The target is a LexA repressor DNA-binding domain-containing protein from a Chloroflexota bacterium.

Target sequence: MPAESKHSDSRQRRYDRLAVLDYIDTYIQTHQYSPSQRIIYRALKMSAPSVAHNALHALERQGLLTIKPMPRGWPTVLEITPLGVERLRQWRAEQEATSDEATQ

Starting minibinder: SSPSDEELLRRLRRLLEEMGRKNPQQRRFYEAMYEVLRENPELLRRFMAMIEDDDDEDYDELFEDIMELVDEYVRRQ

In silico complex, binder last:
Amino acid sequence: MPAESKHSDSRQRRYDRLAVLDYIDTYIQTHQYSPSQRIIYRALKMSAPSVAHNALHALERQGLLTIKPMPRGWPTVLEITPLGVERLRQWRAEQEATSDEATQ
Amino acid sequence: SSPSDEELLRRLRRLLEEMGRKNPQQRRFYEAMYEVLRENPELLRRFMAMIEDDDDEDYDELFEDIMELVDEYVRRQ
């Protein structure tokens, strides 16, 4: 009989890309400018800068975010697309529903 | 010879105005950055030297210092 594994490899929590988008939107709302990759990586306590880099590019491939390249040294400029705003609204509603239900 | 702080500020102003035209949503950052660097001549000199000398080793550290000061400046407004 195969041994049961108690270990479950879940990437969803570490790489929840909508949580990254949520942080970016909140930062833009409060500062009126977008955060750098380093600000994102530190604020979300990511294990390495490449995690932030990969999350941003995944969001861009999904059409939720635009990454504008900048001259060397300058922070990248991030813009949330209309689709990104819509997806973020849905995600926030789902977080509220899940949080209320999981409160026990 | 090294440029004066007034000359550096004039170059900085032109640079940040161009950046603001290219990136309108970042305009508040560039405007605050100008005022922060104008108030901190040592930081101004470091920033302009970094941009002109193409030294990227300390880019993140310098921008962190600038962003902290910009955040404080914006909060005071």

Every structure and binding effect described here comes from computation, with nothing measured.

## Design 1: R28Q/Y59L/V70Q

How does R28Q/Y59L/V70Q stack up against the incumbent, the best design so far and for now the starting sequence? Far behind it in predicted binding. The binder's Gln28 rests on target Gln32 as arginine did. But Leu59 keeps only target Gly73, where tyrosine also reached Arg72, and Gln70 hardly meets target Tyr33, which valine packed against. The thinner packing may explain the drop.

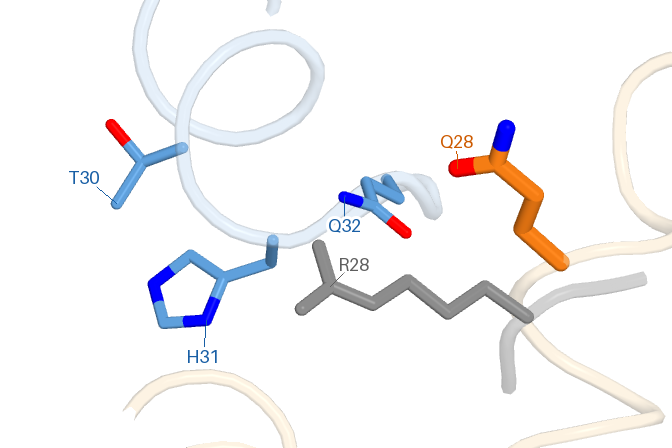
R28Q beside target Thr30, His31 and Gln32, with the old side chain gray, the new one orange and target residues blue. Dashes in these pictures mark polar contacts in a single prediction; a bond that most other predictions lack is treated as absent in the text.

## Design 2: K22N/F47Y

Good or bad for binding: K22N/F47Y? Bad, the prediction says. Binder Asn22 preserves the backbone hydrogen bond to target Lys68. In helix 3, the binder's Phe47 lay against target Trp74, whereas tyrosine packs on neighboring Gly73 and hydrogen-bonds to its backbone. Binder Met33 also leaves Trp74. A new polar contact seems poor payment for uncovering that large ring.

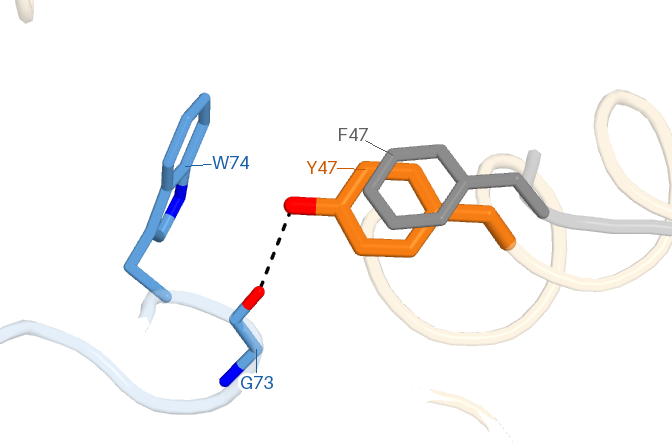
F47Y with target Gly73 and Trp74.

## Design 3: N23T/R28M/D60N

True or false: N23T/R28M/D60N changes predicted binding very little. True, and the incumbent stays. The binder's loop residue Asn23 hydrogen-bonded to target Lys68 and packed against it, Met70 and Val77; threonine keeps only Val77. Binder Met28 still meets target Gln32, and position 60 has no lasting contact either way. A new salt bridge from binder Glu61 to target Arg38 may offset the losses.

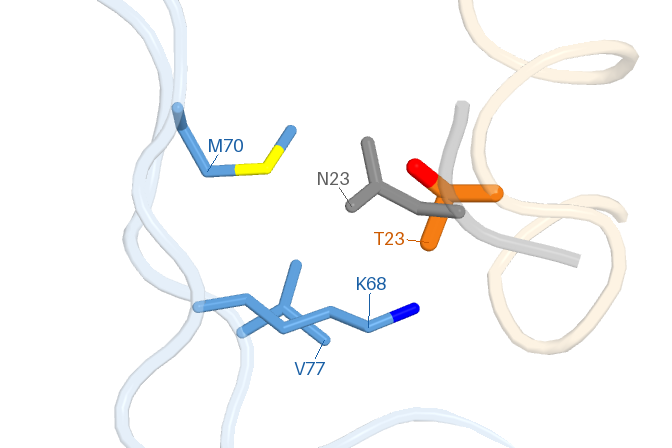
N23T near target Lys68, Met70 and Val77.

## Design 4: F29R/E64Q/V70F

Does F29R/E64Q/V70F compromise binding relative to the incumbent? Yes, severely, according to the prediction. The binder's Phe29 and Val70 both packed on target Tyr33, and its Glu64 lay against target Arg38. The mutations put charge and bulk beside the tyrosine and remove an acid beside the arginine. No reliable bound arrangement emerges, so there are no new contacts to interpret.

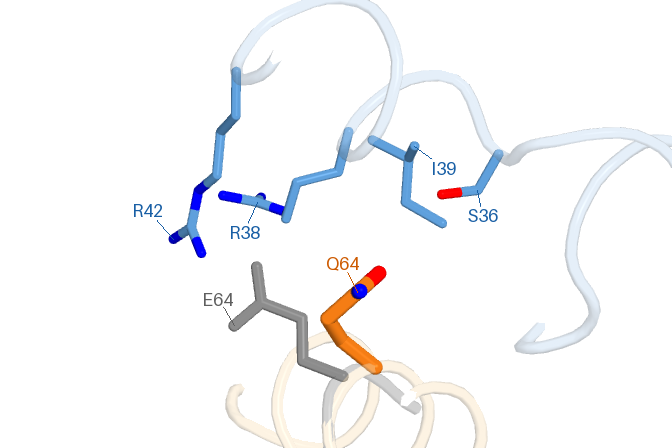
E64Q, with the variant laid onto the earlier design's pose, near target Ser36, Arg38, Ile39 and Arg42.

## Design 5: L16Q/F29L

Does L16Q/F29L retain, exceed or fall short of the incumbent's binding? It is predicted to fall short. Binder Leu29 maintains the contact with target Tyr33 and adds Pro75. In helix 1, however, Gln16 only grazes target Trp74, where leucine packed, and binder Phe63 loses the ring too. Putting a polar group in this greasy cluster is the likelier cost.

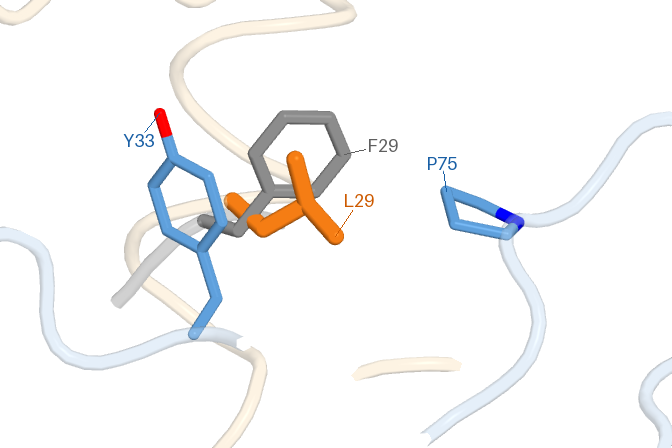
F29L with target Tyr33 and Pro75.

## Design 6: N23V/F29G

Where does N23V/F29G stand against the incumbent? Well behind, with much weaker computed binding. Binder Val23 packs on target Lys68 and Val77 but lacks asparagine's hydrogen bond and its contact with Met70. Gly29 replaces ring packing on target Tyr33 with a backbone hydrogen bond to Gln32. The binder shifts, pulling its Gln26 off target Val77, so the loss may reflect the altered pose more than either residue alone.

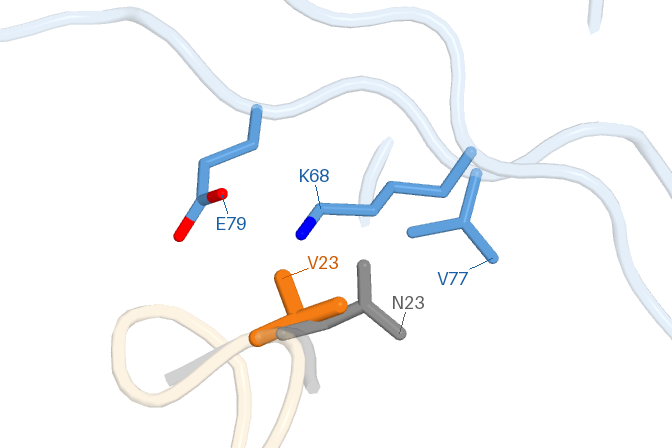
N23V, with the old binder laid onto the new pose, near target Lys68, Val77 and Glu79.

## Design 7: N23Y/M33L/D54S

Is N23Y/M33L/D54S good or bad for binding? Neither, as modelled. Binder Tyr23 lies against target Lys68 and Met70, giving up the hydrogen bond and Val77. Leu33 scarcely reaches target Trp74, which methionine packed on, and Ser54 trades aspartate's salt bridge with target Arg72 for a backbone hydrogen bond. Those original contacts look dispensable, although new ones, such as binder Gln25's hydrogen bond to target Glu79, may compensate.

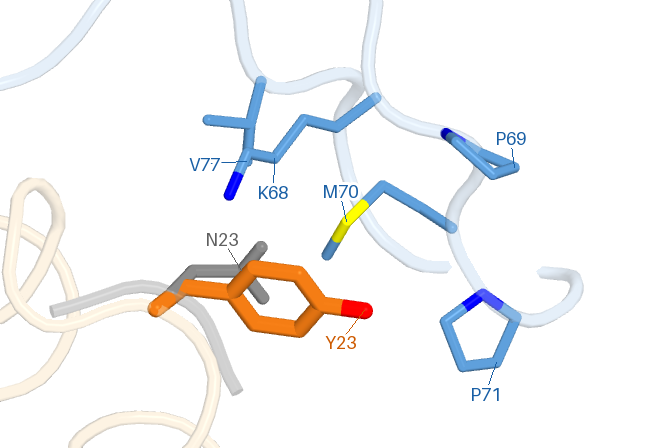
N23Y among target Lys68, Pro69, Met70, Pro71 and Val77.

## Design 8: L16E/F29N

True or false: L16E/F29N makes little difference to binding. False; predicted binding deteriorates sharply. The binder's Leu16 and Phe29 packed against target Trp74 and Tyr33, and with both made polar, the complex cannot be placed with confidence. Burying a glutamate beside tryptophan would mean stripping water from a charge, a plausible penalty that cannot be separated from the change at 29.

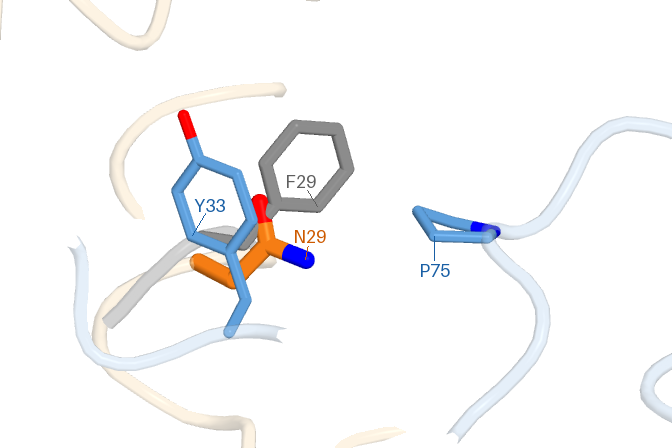
F29N with target Tyr33 and Pro75.

## Design 9: L15K/Q26Y/E64D

Is binding compromised by L15K/Q26Y/E64D? Yes, and the predicted loss is large. Binder Lys15 still touches target Trp74, but brings a charge where leucine had none. Tyr26 keeps its packing on target Tyr33 and Val77 and adds Gln32, while exchanging glutamine's hydrogen bonds with Ser34 for one to the Leu78 backbone. Binder Asp64 forms salt bridges with target Arg38 and Arg42, where glutamate just packed on Arg38. Attractive new contacts evidently do not guarantee a better design.

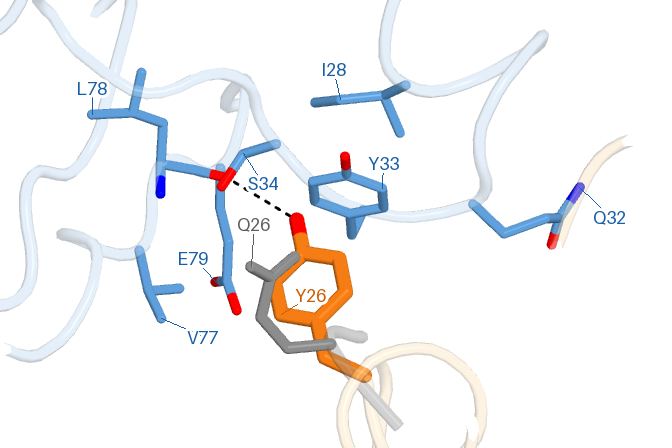
Q26Y near target Gln32, Tyr33, Ser34, Val77 and Leu78.

## Design 10: N23V/R28K

Does N23V/R28K match, exceed or fall short of the incumbent? It exceeds it in predicted binding and becomes the new incumbent. Binder Val23 gives up target Lys68 and settles on Met70 and Val77, nonpolar neighbors that should suit it. Lys28 keeps arginine's contact with target Gln32, and binder Glu61 gains a salt bridge to target Arg38, though several hydrogen bonds disappear. N23V also appeared in design 6, so its effect seems to depend on the accompanying mutation.

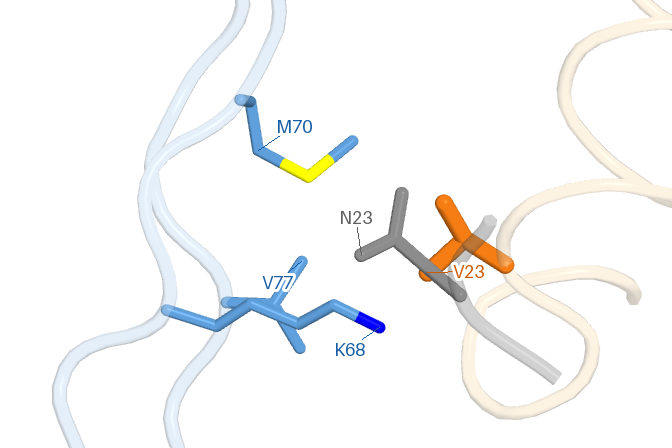
N23V with target Lys68, Met70 and Val77.

## Design 11: Y59Q/D60K

How does Y59Q/D60K compare with the incumbent? It comes out ahead in predicted binding, and both mutations carry forward. In helix 4, the binder's Tyr59 packed on target Gly73, while glutamine only brushes Arg72 and Gly73. Binder Lys60 skims target Gln37 and Gly73, where aspartate had no steady partner. Binder Asp56 now meets target Arg72, but these light contacts do not really explain the gain.

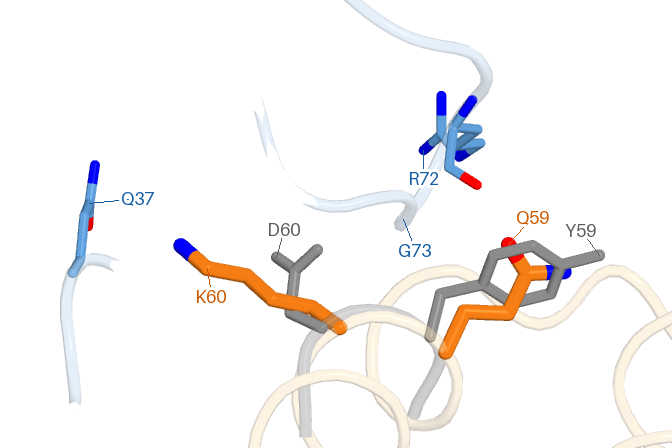
Y59Q and D60K near target Gln37, Arg72 and Gly73.

## Design 12: L16F/E64S

Good or bad for binding: L16F/E64S? Very bad, by the prediction. In the incumbent, binder Glu64 hydrogen-bonds to target Ser36 and the Arg38 backbone. The shorter serine still touches Arg38 but loses those bonds. Binder Phe16 packs on target Trp74 as leucine did, yet binder Phe47 loses the ring, perhaps crowded out. Either change could be costly.

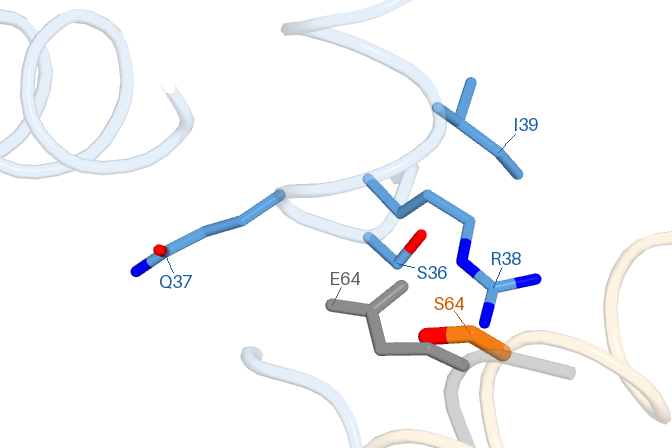
E64S beside target Ser36, Gln37, Arg38 and Ile39.

## Design 13: K28V/E64K

True or false: K28V/E64K leaves binding much as it was. False; computed binding falls steeply. Binder Val28 retains lysine's contact with target Gln32. Lys64 loses glutamate's hydrogen bonds and brings a positive charge close to target Arg38 and Arg42. Repulsion probably adds to the cost of losing the glutamate.

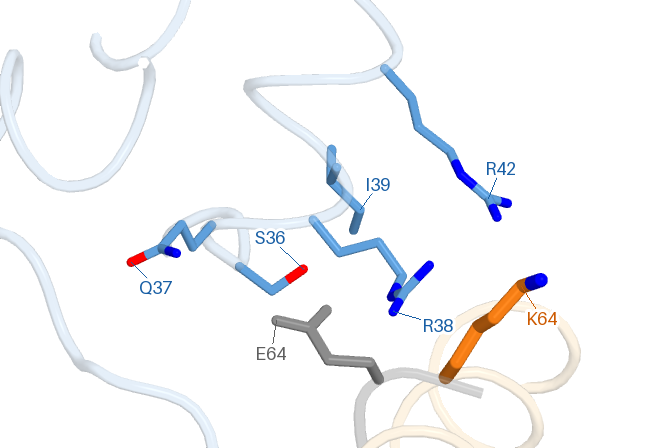
E64K near target Ser36, Arg38 and Arg42.

## Design 14: Q59K/V70E

Does Q59K/V70E compromise binding? Yes, it is predicted to weaken. Binder Lys59 packs on target Gly73, which glutamine only brushed. Binder Glu70 hardly touches target Tyr33, but the same is true of valine in this incumbent. Binder Phe47 slips off target Trp74, which may matter, although the contacts at the mutated positions offer little explanation.

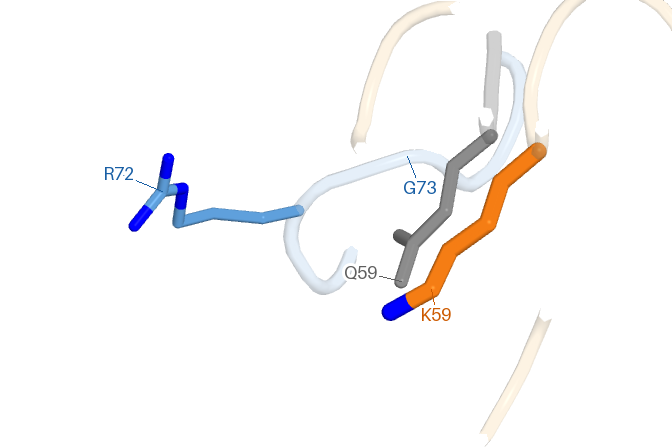
Q59K with target Arg72 and Gly73.

## Design 15: F29G/Q59A/D71H

Does F29G/Q59A/D71H retain, exceed or fall short of the incumbent's binding? It is predicted to exceed it, and all three mutations are kept. The binder's Asp71 hydrogen-bonded to target Tyr27 and His31; histidine keeps the Tyr27 bond and adds ring packing on Tyr27 and Ile39. Binder Gly29 largely vacates target Tyr33, but binder Val70 now packs there, and Ala59 stays as peripheral as glutamine. Binder Glu64 gains a hydrogen bond to the target's Gln37 backbone. The added helix 4 contacts may be why glycine is tolerated here, though it was part of a large loss in design 6.

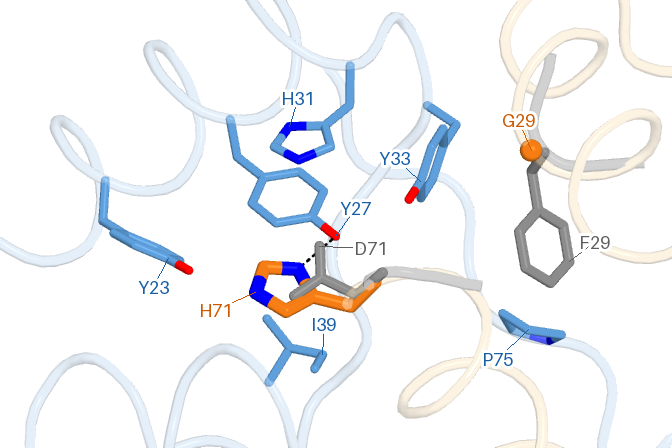
D71H and F29G near target Tyr27, His31, Tyr33, Ile39 and Pro75.

## Design 16: K28Y/E64Q/E68D

How does K28Y/E64Q/E68D stack up against the incumbent? Behind it in modelled binding. Binder Tyr28 still meets target Gln32, and binder Asp68 preserves glutamate's salt bridges with target Arg38 and Arg42. Gln64 holds on to target Arg38 but loses the hydrogen bonds to Ser36 and the Gln37 backbone. That makes it the leading suspect: a neutral amide should accept such bonds less well than a carboxylate.

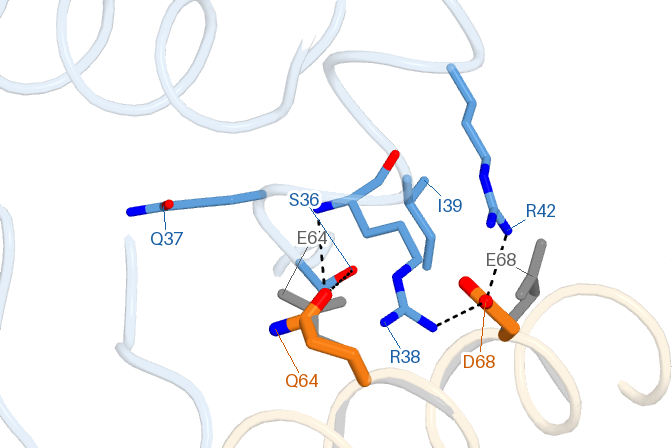
E64Q and E68D near target Ser36, Gln37, Arg38 and Arg42.

## Design 17: Q26H/H71W

Is Q26H/H71W good or bad for binding? Bad, by a wide predicted margin. Binder His26 packs more broadly than glutamine and keeps the hydrogen bond to the backbone of target Ser34, but loses the one to its side chain. Binder Trp71 leaves histidine's site on target Tyr27 and Ile39 for Thr30 and His31. The whole binder moves, suggesting that one or both rings are too bulky for the original fit.

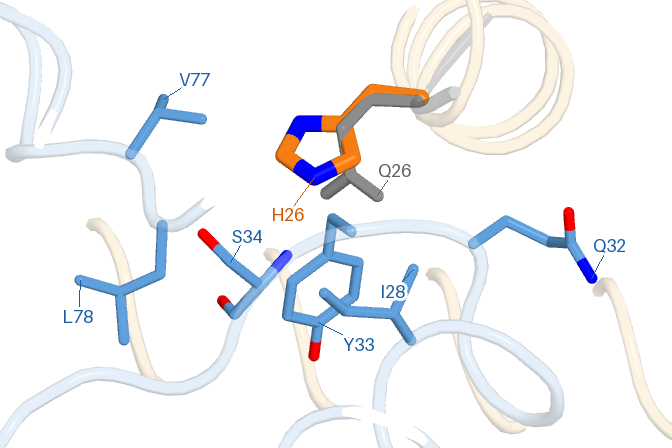
Q26H, with the old binder laid onto the new pose, near target Gln32, Tyr33, Ser34 and Val77.

## What the predictions favor

Design 15 is the best overall, with a confidently modelled interface and far better predicted binding than the start. It carries N23V/R28K/F29G/Y59A/D60K/D71H.

Final sequence: SSPSDEELLRRLRRLLEEMGRKVPQQRKGYEAMYEVLRENPELLRRFMAMIEDDDDEDAKELFEDIMELVHEYVRRQ

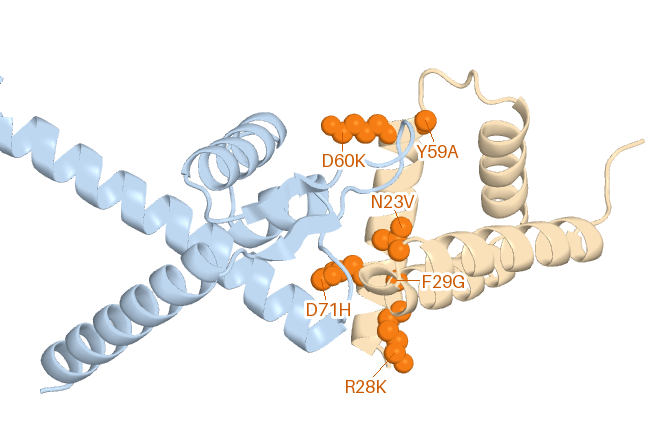
The whole final complex, with the target pale blue, the binder pale orange and side chains that differ from the start as orange spheres.

Since mutations always came in groups, the preferences at single positions are inferences. The predictions favor a hydrophobic cradle around target Trp74, built from binder Leu15, Leu16, Met19, Tyr30, Phe47, Ile51 and Phe63. Designs with polar, charged or bulkier replacements for Leu16 all fare worse.

Around target Arg38 and Arg42, they favor acids: binder Glu61, Asp65 and Glu68 supply salt bridges, while Glu64 hydrogen-bonds to target Ser36 and the adjoining backbone. Every design replacing Glu64 loses ground, even with aspartate, so reach probably matters alongside charge.

Elsewhere, they favor modest side chains on the binder: Val23 against target Met70 and Val77, Gln26 bonding to target Ser34, Val70 against target Tyr33, and His71 on target Tyr27 and Ile39. Binder positions 29 and 59 can be small in the right context. The things to avoid are polar substitutions in the Trp74 cradle, a positive charge at binder position 64, and larger rings at binder positions 26 and 71.